The target was the bulb-type lectin domain-containing protein from Parachlamydia sp., or possibly one domain of it.

Target sequence: MKKLAALMVLFVCAFTPLTHMNALIPRAVIDQTTGNGAAAWNFFDGTEFVIQASILKNGVWGTTTTISESLNTSMDPRVAINSNGNVAVIWQGNDPITGLTLLYGTTYNQSLATWASPAAITTTSENVLQDSYLVSISSADEVLVTYSATQILTSVNSIRAIFCPSYGTWAAPIALSP

Starting minibinder sequence: MRRRDTVRVPRTAPDVEEMVKQLVLAFSAEIAPELEADGDPPDIIEILDATLIGEDDDYYVFEVDYIATR

Here is the predicted structure of the unmutated complex.
């Protein structure tokens, strides 16, 4: 039986566990037709922020994996799932030399139950606008990423896209708008 | 369309990882069945944001933003 009347030691719980939860902006997806899902979140490993993710299958969470590379600050993931149970995750990180925002990505292969090695999918030729990126994955396991960025050489802002074909590698970014 | 509802997550979650996992399970138990019962259930639900808005003895109460698509 739930105690709805007791707003008990709220501010004590709010301070300690809330500081961990207030830094948490999880992204998750649920495929209602299969019961498969995925979640990704920011995790401070004691040294830096990394991206952790887990796969939901048949109502049960799998092993949590650190999907980002070490030595980069990695934050603010976006997650997509398709009807095959394949997952794409993208996130932002900072290039340590230039300070520019880059995008990184990986995919989960449901049949192999494995994450691909993460890759930088943008370069230091552009500065990605934080919070501008989205990811989707088609039923044919094709990944599409869209984002906004400023080109370093020209200072031109544009909306851009990155495509990853089924069982392929991330293609170079292209402009969708001037 | 972006939607917003509340879910309750057991206070027993010891860290960020378990909090996220329990939040998704609570969403699946509390909100997803209501969407299915509307007669045009979504194929994909995307949880975009979860904000702690309160708590009691047994639960954290989150406000969750999400998109439901076919």
């Amino acid at each position: 039986m739930k105690k709805l009347a007791a707003l008990m030691v709220l501010f004590v719980c709010a301070f300690t566990p809330l500081t961990h939860m207030n830094a948490l902006i999880p992204r998750a997806v649920i495929d209602q037709t299969t019961g498969n899902g995925a979640a990704a979140w920011n995790f401070f490993d004691g040294t830096e922020f990394v991206i952790q993710a887990s796969i939901l299958k048949n109502g049960v969470w799998g092993t949590t994996t650190t999907i980002s590379e070490s030595l980069n600050t990695s934050m603010d993931p976006r997650v997509a799932i398709n009807s095959n149970g394949n997952v794409a995750v993208i996130w932002q990180g900072n290039d340590p030399i230039t300070g520019l925002t880059l995008l990184y990505g990986t995919t989960y292969n449901q049949s192999l139950a494995t994450w691909a090695s993460p890759a930088a999918i943008t370069t230091t030729s552009e500065n990605v606008l934080q919070d501008s990126y989205l990811v989707s994955i088609s039923s044919a396991d094709e990944v599409l990423v869209t984002y906004s960025a400023t080109q370093i050489l020209t200072s031109v802002n544009s909306i851009r896209a990155i495509f990853c074909p089924s069982y392929g590698t991330w293609a170079a970014p292209i402009a969708l708008s001037p | 369309m972006r939607r917003r509802d509340t879910v309750r997550v057991p206070r027993t979650a010891p860290d960020v990882e378990e909090m996220v996992k329990q939040l998704v399970l609570a969403f699946s138990a509390e909100i997803a069945p209501e969407l299915e019962a509307d007669g045009d259930p979504p194929d994909i639900i995307e949880i975009l944001d979860a904000t702690l808005i309160g708590e009691d003895d047994d639960y954290y109460v989150f406000e969750v933003d999400y998109i439901a698509t076919r």

All structures here were modeled, so every effect on binding is a prediction, not a measurement.

## Design 1: K21M, V24N, E55I

Together, K21M, V24N and E55I came out far behind the starting design in the prediction. On the binder's helix, Lys21 had rested against target Trp61 and hydrogen-bonded to it and to Thr64, while Val24 sat against target Ile30 and Trp61. Binder Glu55, on the second strand, had no consistent contact.

The variant could not be placed reliably on the target. Plausibly, methionine sacrificed lysine's side-chain hydrogen bonding and asparagine put a polar amide on a greasy patch. The starting sequence remained the working design.

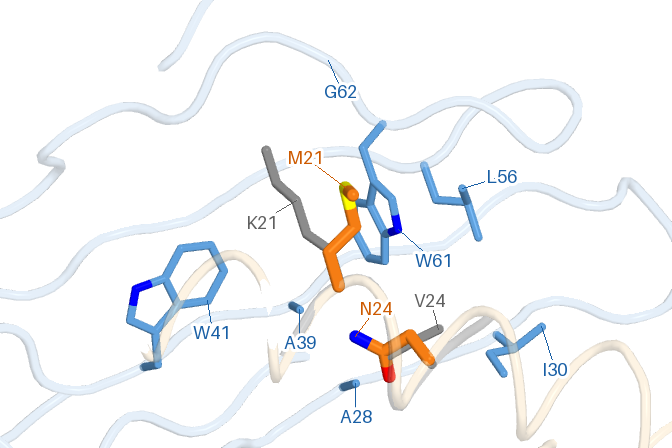
V24N and K21M overlaid on the earlier pose near target Ile30, Trp41 and Trp61, with old side chains gray, new ones orange and target residues blue. These views use one predicted model apiece and draw its polar contacts as dashes; the text follows the consensus of the predictions, so the two can differ.

## Design 2: K21A, V24K

The prediction put K21A with V24K far behind, again without a trustworthy pose. Alanine is too short to reach target Thr64 as binder Lys21 had, and a lysine at position 24 would bring charge against the target's hydrophobic Ile30 and Trp61. Either could explain the loss, and neither was kept.

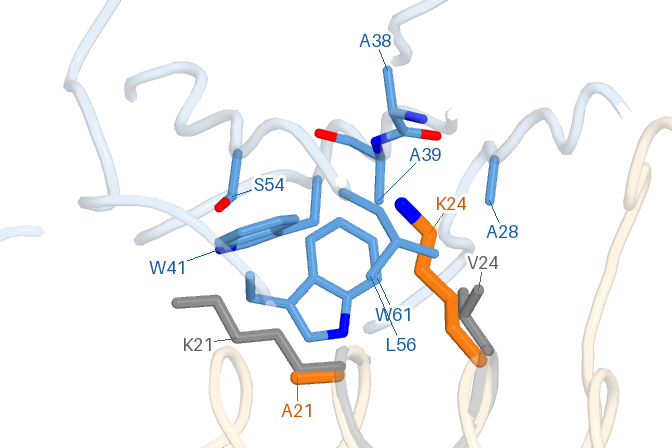
V24K and K21A overlaid on the earlier pose, near target Ala28, Trp41 and Trp61.

## Design 3: E17F, K21H

Pairing E17F with K21H left the binder far behind in the prediction. Binder Glu17 had lain against target Trp41 and, like Lys21, hydrogen-bonded to target Thr64. Phenylalanine cannot make that bond, and histidine has less reach than lysine. This suggested a need for long polar side chains here, though the variant's placement was too uncertain to confirm it.

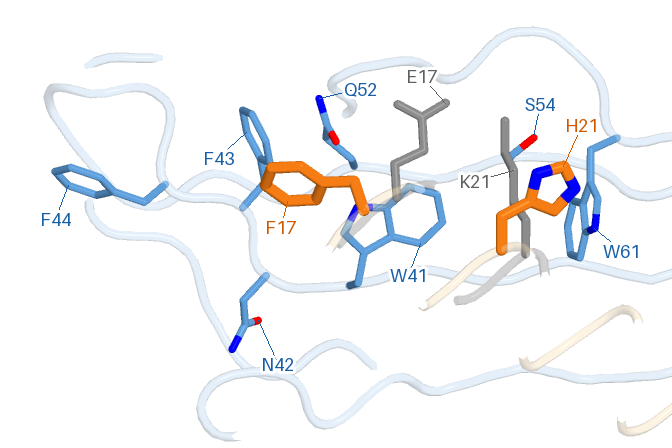
E17F and K21H superimposed on the earlier pose, beside target Trp41, Phe43 and Trp61.

## Design 4: Q16V's reverse position and its neighbor: Q16 and I19

With V16Q and M19I, the binder came out ahead in the prediction. Its Val16 had touched target Leu24 and Trp41. Gln16 kept the Leu24 contact and traded the other for a hydrogen bond to the backbone of target Asn42. Binder Ile19 did not hold methionine's contact with target Met21 in this model.

Elsewhere, binder Leu25 met target Leu56, and binder Glu46 formed a salt bridge with target Arg27. Glutamine's ability to pack and hydrogen-bond at once may have helped, but its effect was not isolated. Both mutations entered the working design.

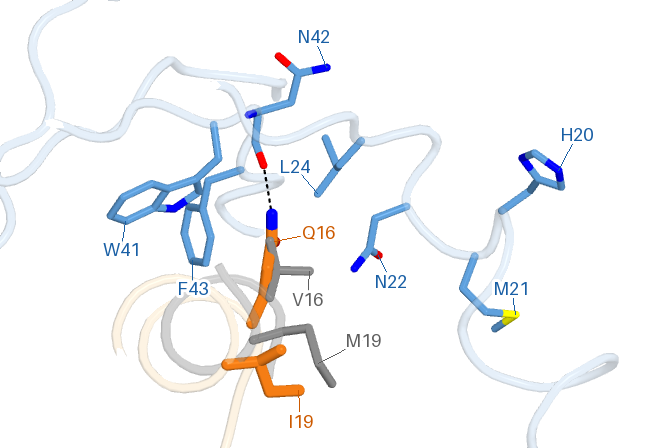
V16Q and M19I with target Met21, Leu24, Trp41 and Asn42.

## Design 5: P42D, I45T, E46K

The combination of P42D, I45T and E46K fell far behind the new working design in the prediction. Binder Thr45 preserved the backbone pairing with target Ile30, but hydrogen-bonded to target Gln32 where isoleucine had packed. Binder Lys46 reached the backbone of target Val135 and gave up the salt bridge to Arg27. The binder's loop residue 42 lost only a faint contact.

The new hydrogen bonds apparently did not make up for reduced hydrophobic packing, a positive charge near target Arg27 or a loop loosened by losing proline.

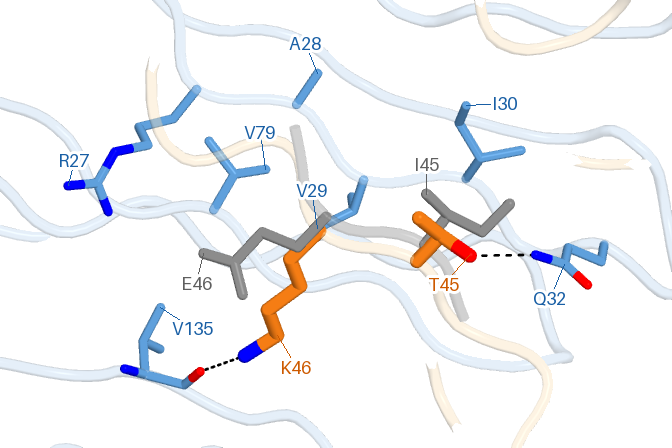
I45T and E46K with target Arg27, Ile30, Gln32 and Val135.

## Design 6: Q16N, I44E

Q16N plus I44E came out behind in the prediction. One carbon shorter than glutamine, binder Asn16 lost target Leu24 and the bond to Asn42, settling against Met21 instead. Binder Ile44 had leaned on target Asp31, whereas Glu44 only grazed nearby residues, perhaps repelled by that aspartate. Binder Phe27 also left target Ile30. The working design stayed as it was.

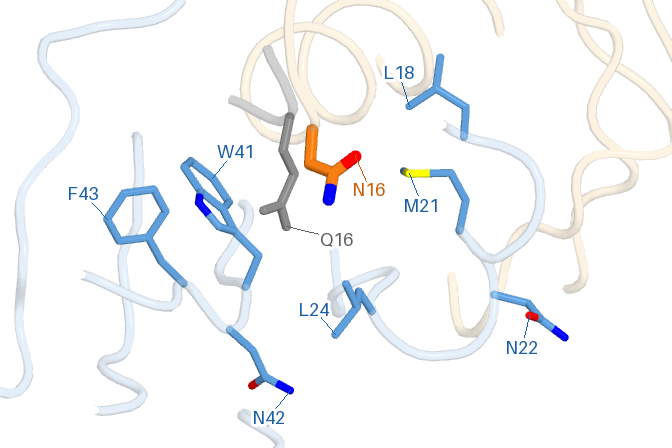
Q16N among target Met21, Leu24 and Asn42.

## Design 7: V20I, I44L

Next came V20I and I44L, which moved ahead in the prediction and were carried forward. Binder Ile20 sat against target Pro26 and Trp41 just as valine had, and its extra carbon may have filled that hydrophobic space better. Binder Leu44 only brushed target Asp31 and its surroundings.

The contacts did not clearly explain the gain. Binder Phe27 lost target Ile30, and binder Glu46 lost its salt bridge, which suggested that neither interaction was essential.

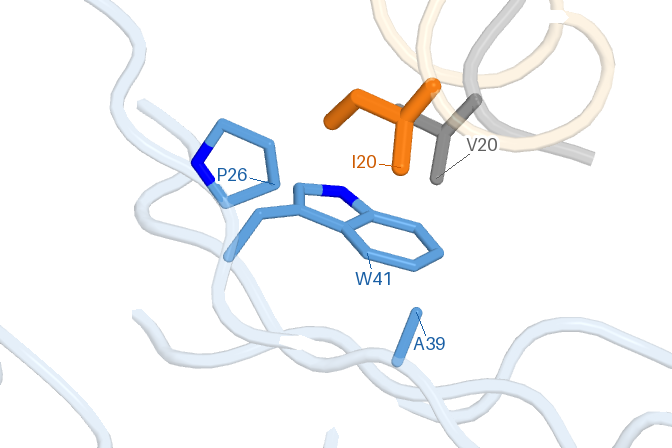
V20I beside target Pro26, Ala39 and Trp41.

## Design 8: R11K, L52Y

In the prediction, R11K with L52Y finished about level with the working design. Binder position 11, in a loop, had no lasting contact with either side chain. Binder Tyr52 rested on target Leu18, which leucine had only skimmed, but the closer contact brought no evident advantage. The pair was set aside.

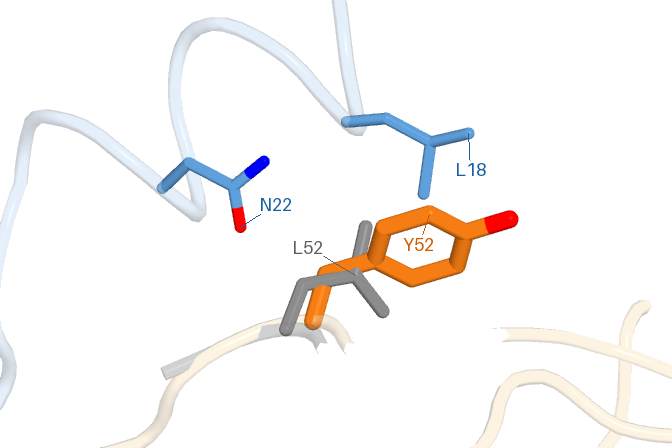
L52Y near target Leu18 and Asn22.

## Design 9: R2I, R11K, V61I

R2I, R11K and V61I left the prediction essentially unchanged. These binder positions, in loops and on the third strand, had no regular contact with the target before or after mutation, which fit the result. None of the mutations was adopted.

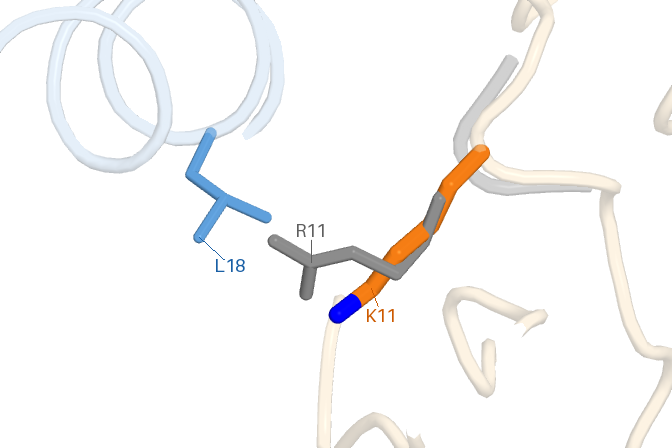
R11K shown with target Leu18.

## Design 10: P33E, E34R, L52Y

A design carrying P33E, E34R and L52Y came out ahead in the prediction and became the working design. Binder Tyr52 again met target Leu18, while Glu33 and Arg34 stayed off the interface. Elsewhere, binder Val24, Ser28 and Phe62 gained contacts with target Ala28, Ile30 and Met21, respectively.

Since L52Y had made no clear difference in design 8, tyrosine alone was an unlikely explanation. Proline tends to disrupt helices, so the mutations at 33 and 34 may have helped the binder's helix settle against the target.

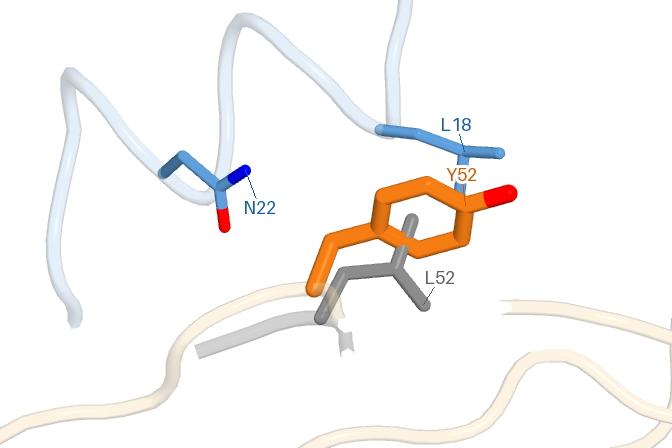
L52Y alongside target Leu18 and Asn22.

## Design 11: L48I, Y52L

Combining L48I with the reversion Y52L produced a near tie in the prediction, and the working design stood. Binder Ile48 kept leucine's packing and backbone hydrogen bond with target Arg27. Binder Leu52 lost target Leu18 at no apparent cost, another sign that tyrosine contributed little by itself.

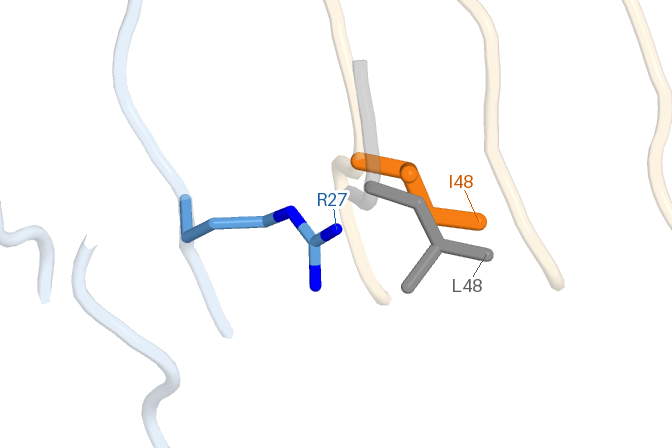
L48I next to target Arg27.

## Design 12: I45H, F62W

I45H and F62W together landed far behind in the prediction. Binder His45 still paired with the backbone of target Ile30 but no longer lay against Gln32. The bulkier Trp62 lost the contact that binder Phe62 had made with target Met21.

Other contacts shifted both ways: binder Val24 left target Ala28, for example, while binder Ser28 hydrogen-bonded to target Gln32. As in design 5, a more polar residue at 45 may have cost useful packing, although tryptophan could share the blame.

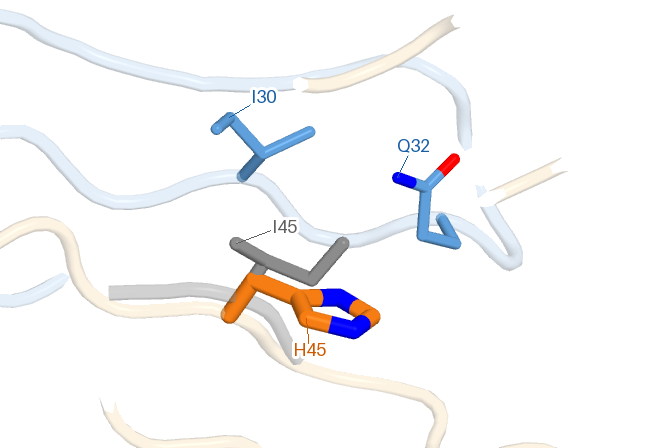
I45H with target Ile30 and Gln32.

## Design 13: E55M, Y60R

The prediction placed E55M with Y60R roughly even with the working design, so neither was retained. Binder Met55 found no stable partner, and Arg60 only grazed target Val9. Binder Ile19 and Phe62 lost contacts with target Met21, as did binder Asp49 with target Ile25, suggesting that this part of the interface was forgiving.

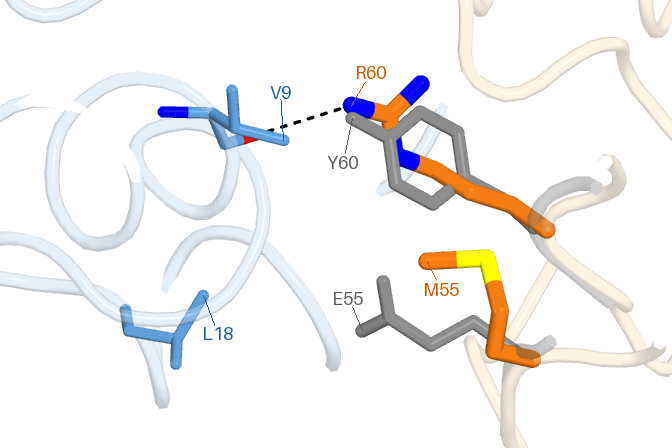
Y60R and E55M with target Val9 and Leu18.

## Design 14: V24Y, D43Q

With V24Y and D43Q, the design dropped far behind in the prediction. Binder Val24 had nestled among target Ala28, Ile30 and Trp61. Tyrosine reached target Pro26 and Ala39 but lost Ile30, and neighboring binder Leu25 came away from target Leu56. The ring was probably too large for a site that suited valine. Binder Gln43 kept its backbone pairing with target Gln32 but lost contact with Thr33, which may also have mattered.

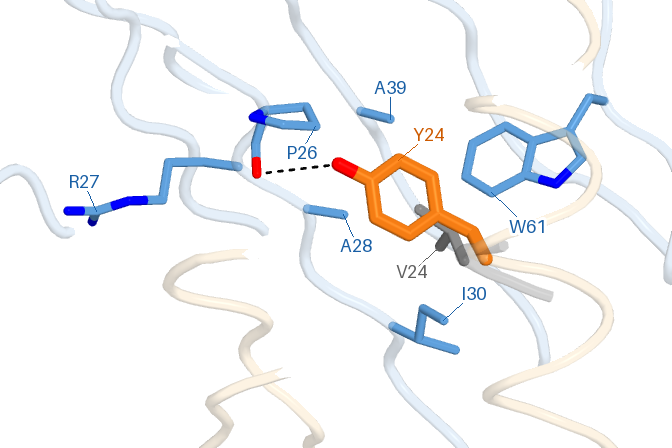
V24Y among target Pro26, Ala28, Ile30, Ala39 and Trp61.

## Design 15: D43E, L44A, I47F

The strand mutations D43E, L44A and I47F came out far behind in the prediction. Binder Glu43 and Phe47 preserved the backbone bonds to target Gln32 and Ala28, along with the earlier packing. Binder Ala44, like leucine, touched the target only lightly, while binder Glu46 lost target Val29.

These modest changes did not explain so large a drop. Alanine's weaker preference for strands or phenylalanine's bulk might have strained the binder itself.

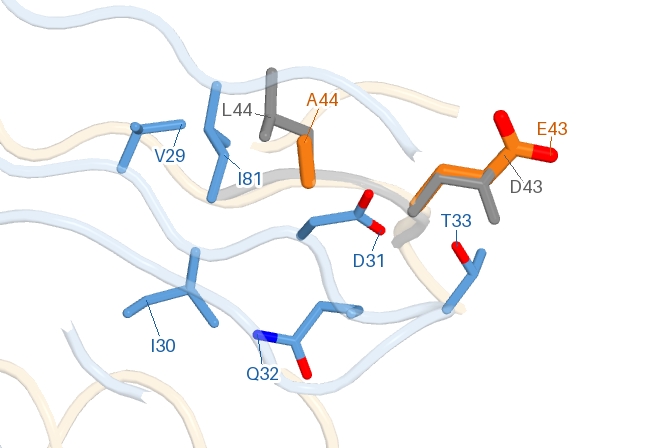
D43E and L44A beside target Val29 through Thr33 and Ile81.

## Design 16: K21R, Y52I

K21R with Y52I finished behind the working design in the prediction. Binder Arg21 reproduced lysine's contacts with target Trp61, Gly62 and Thr64. Binder Ile52 lost target Leu18, and binder Phe62 lost target Met21. Similar losses had been tolerated in designs 11 and 13, so arginine's broader tip may have fit less well, though the contacts did not show it.

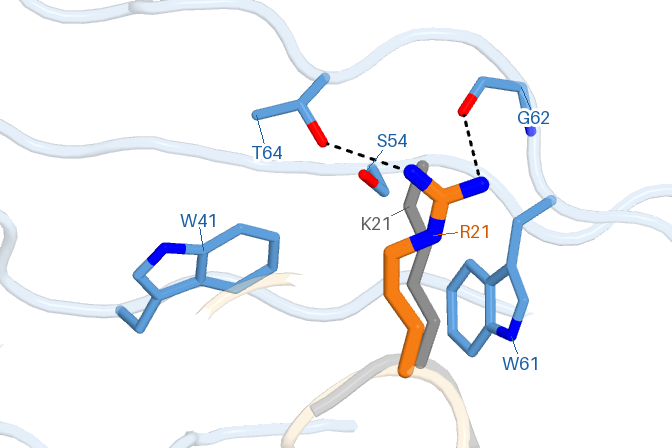
K21R with target Trp41, Trp61, Gly62 and Thr64.

## The final design

Design 10 was the best overall, far ahead of the starting binder in the prediction. It carried V16Q, M19I, V20I, P33E, E34R, I44L and L52Y.

Final sequence: MRRRDTVRVPRTAPDQEEIIKQLVLAFSAEIAERLEADGDPPDLIEILDATYIGEDDDYYVFEVDYIATR

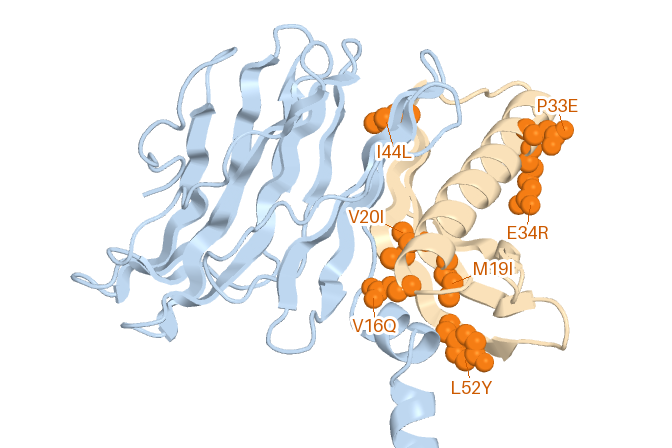
The whole final complex, with the target pale blue, the binder pale orange and side chains that differ from the start as orange spheres.

## What this target wanted

The predictions favored a helix lying across target Trp41 and Trp61, beside a strand paired with the target's backbone from Arg27 to Gln32. Because mutations came in groups, the preferences at single positions are inferences.

On the binder's helix, the favored pattern was glutamine at 16 to reach target Asn42, glutamate at 17 and lysine at 21 to bond with target Thr64, isoleucine at 20 against target Pro26 and Trp41, and a small hydrophobic valine at 24. On its strand, positions 43, 45, 47 and 48 supplied backbone hydrogen bonds. The preferred side chains there were aspartate at 43, leucine at 44, isoleucine at 45 and 47, and either leucine or isoleucine at 48.

The predictions argued against replacing binder Lys21, shortening Gln16, putting polar or bulky residues at 24, or making 44 and 45 more polar. They favored keeping this core snug over adding contacts at its edges, near target Leu18 and Met21.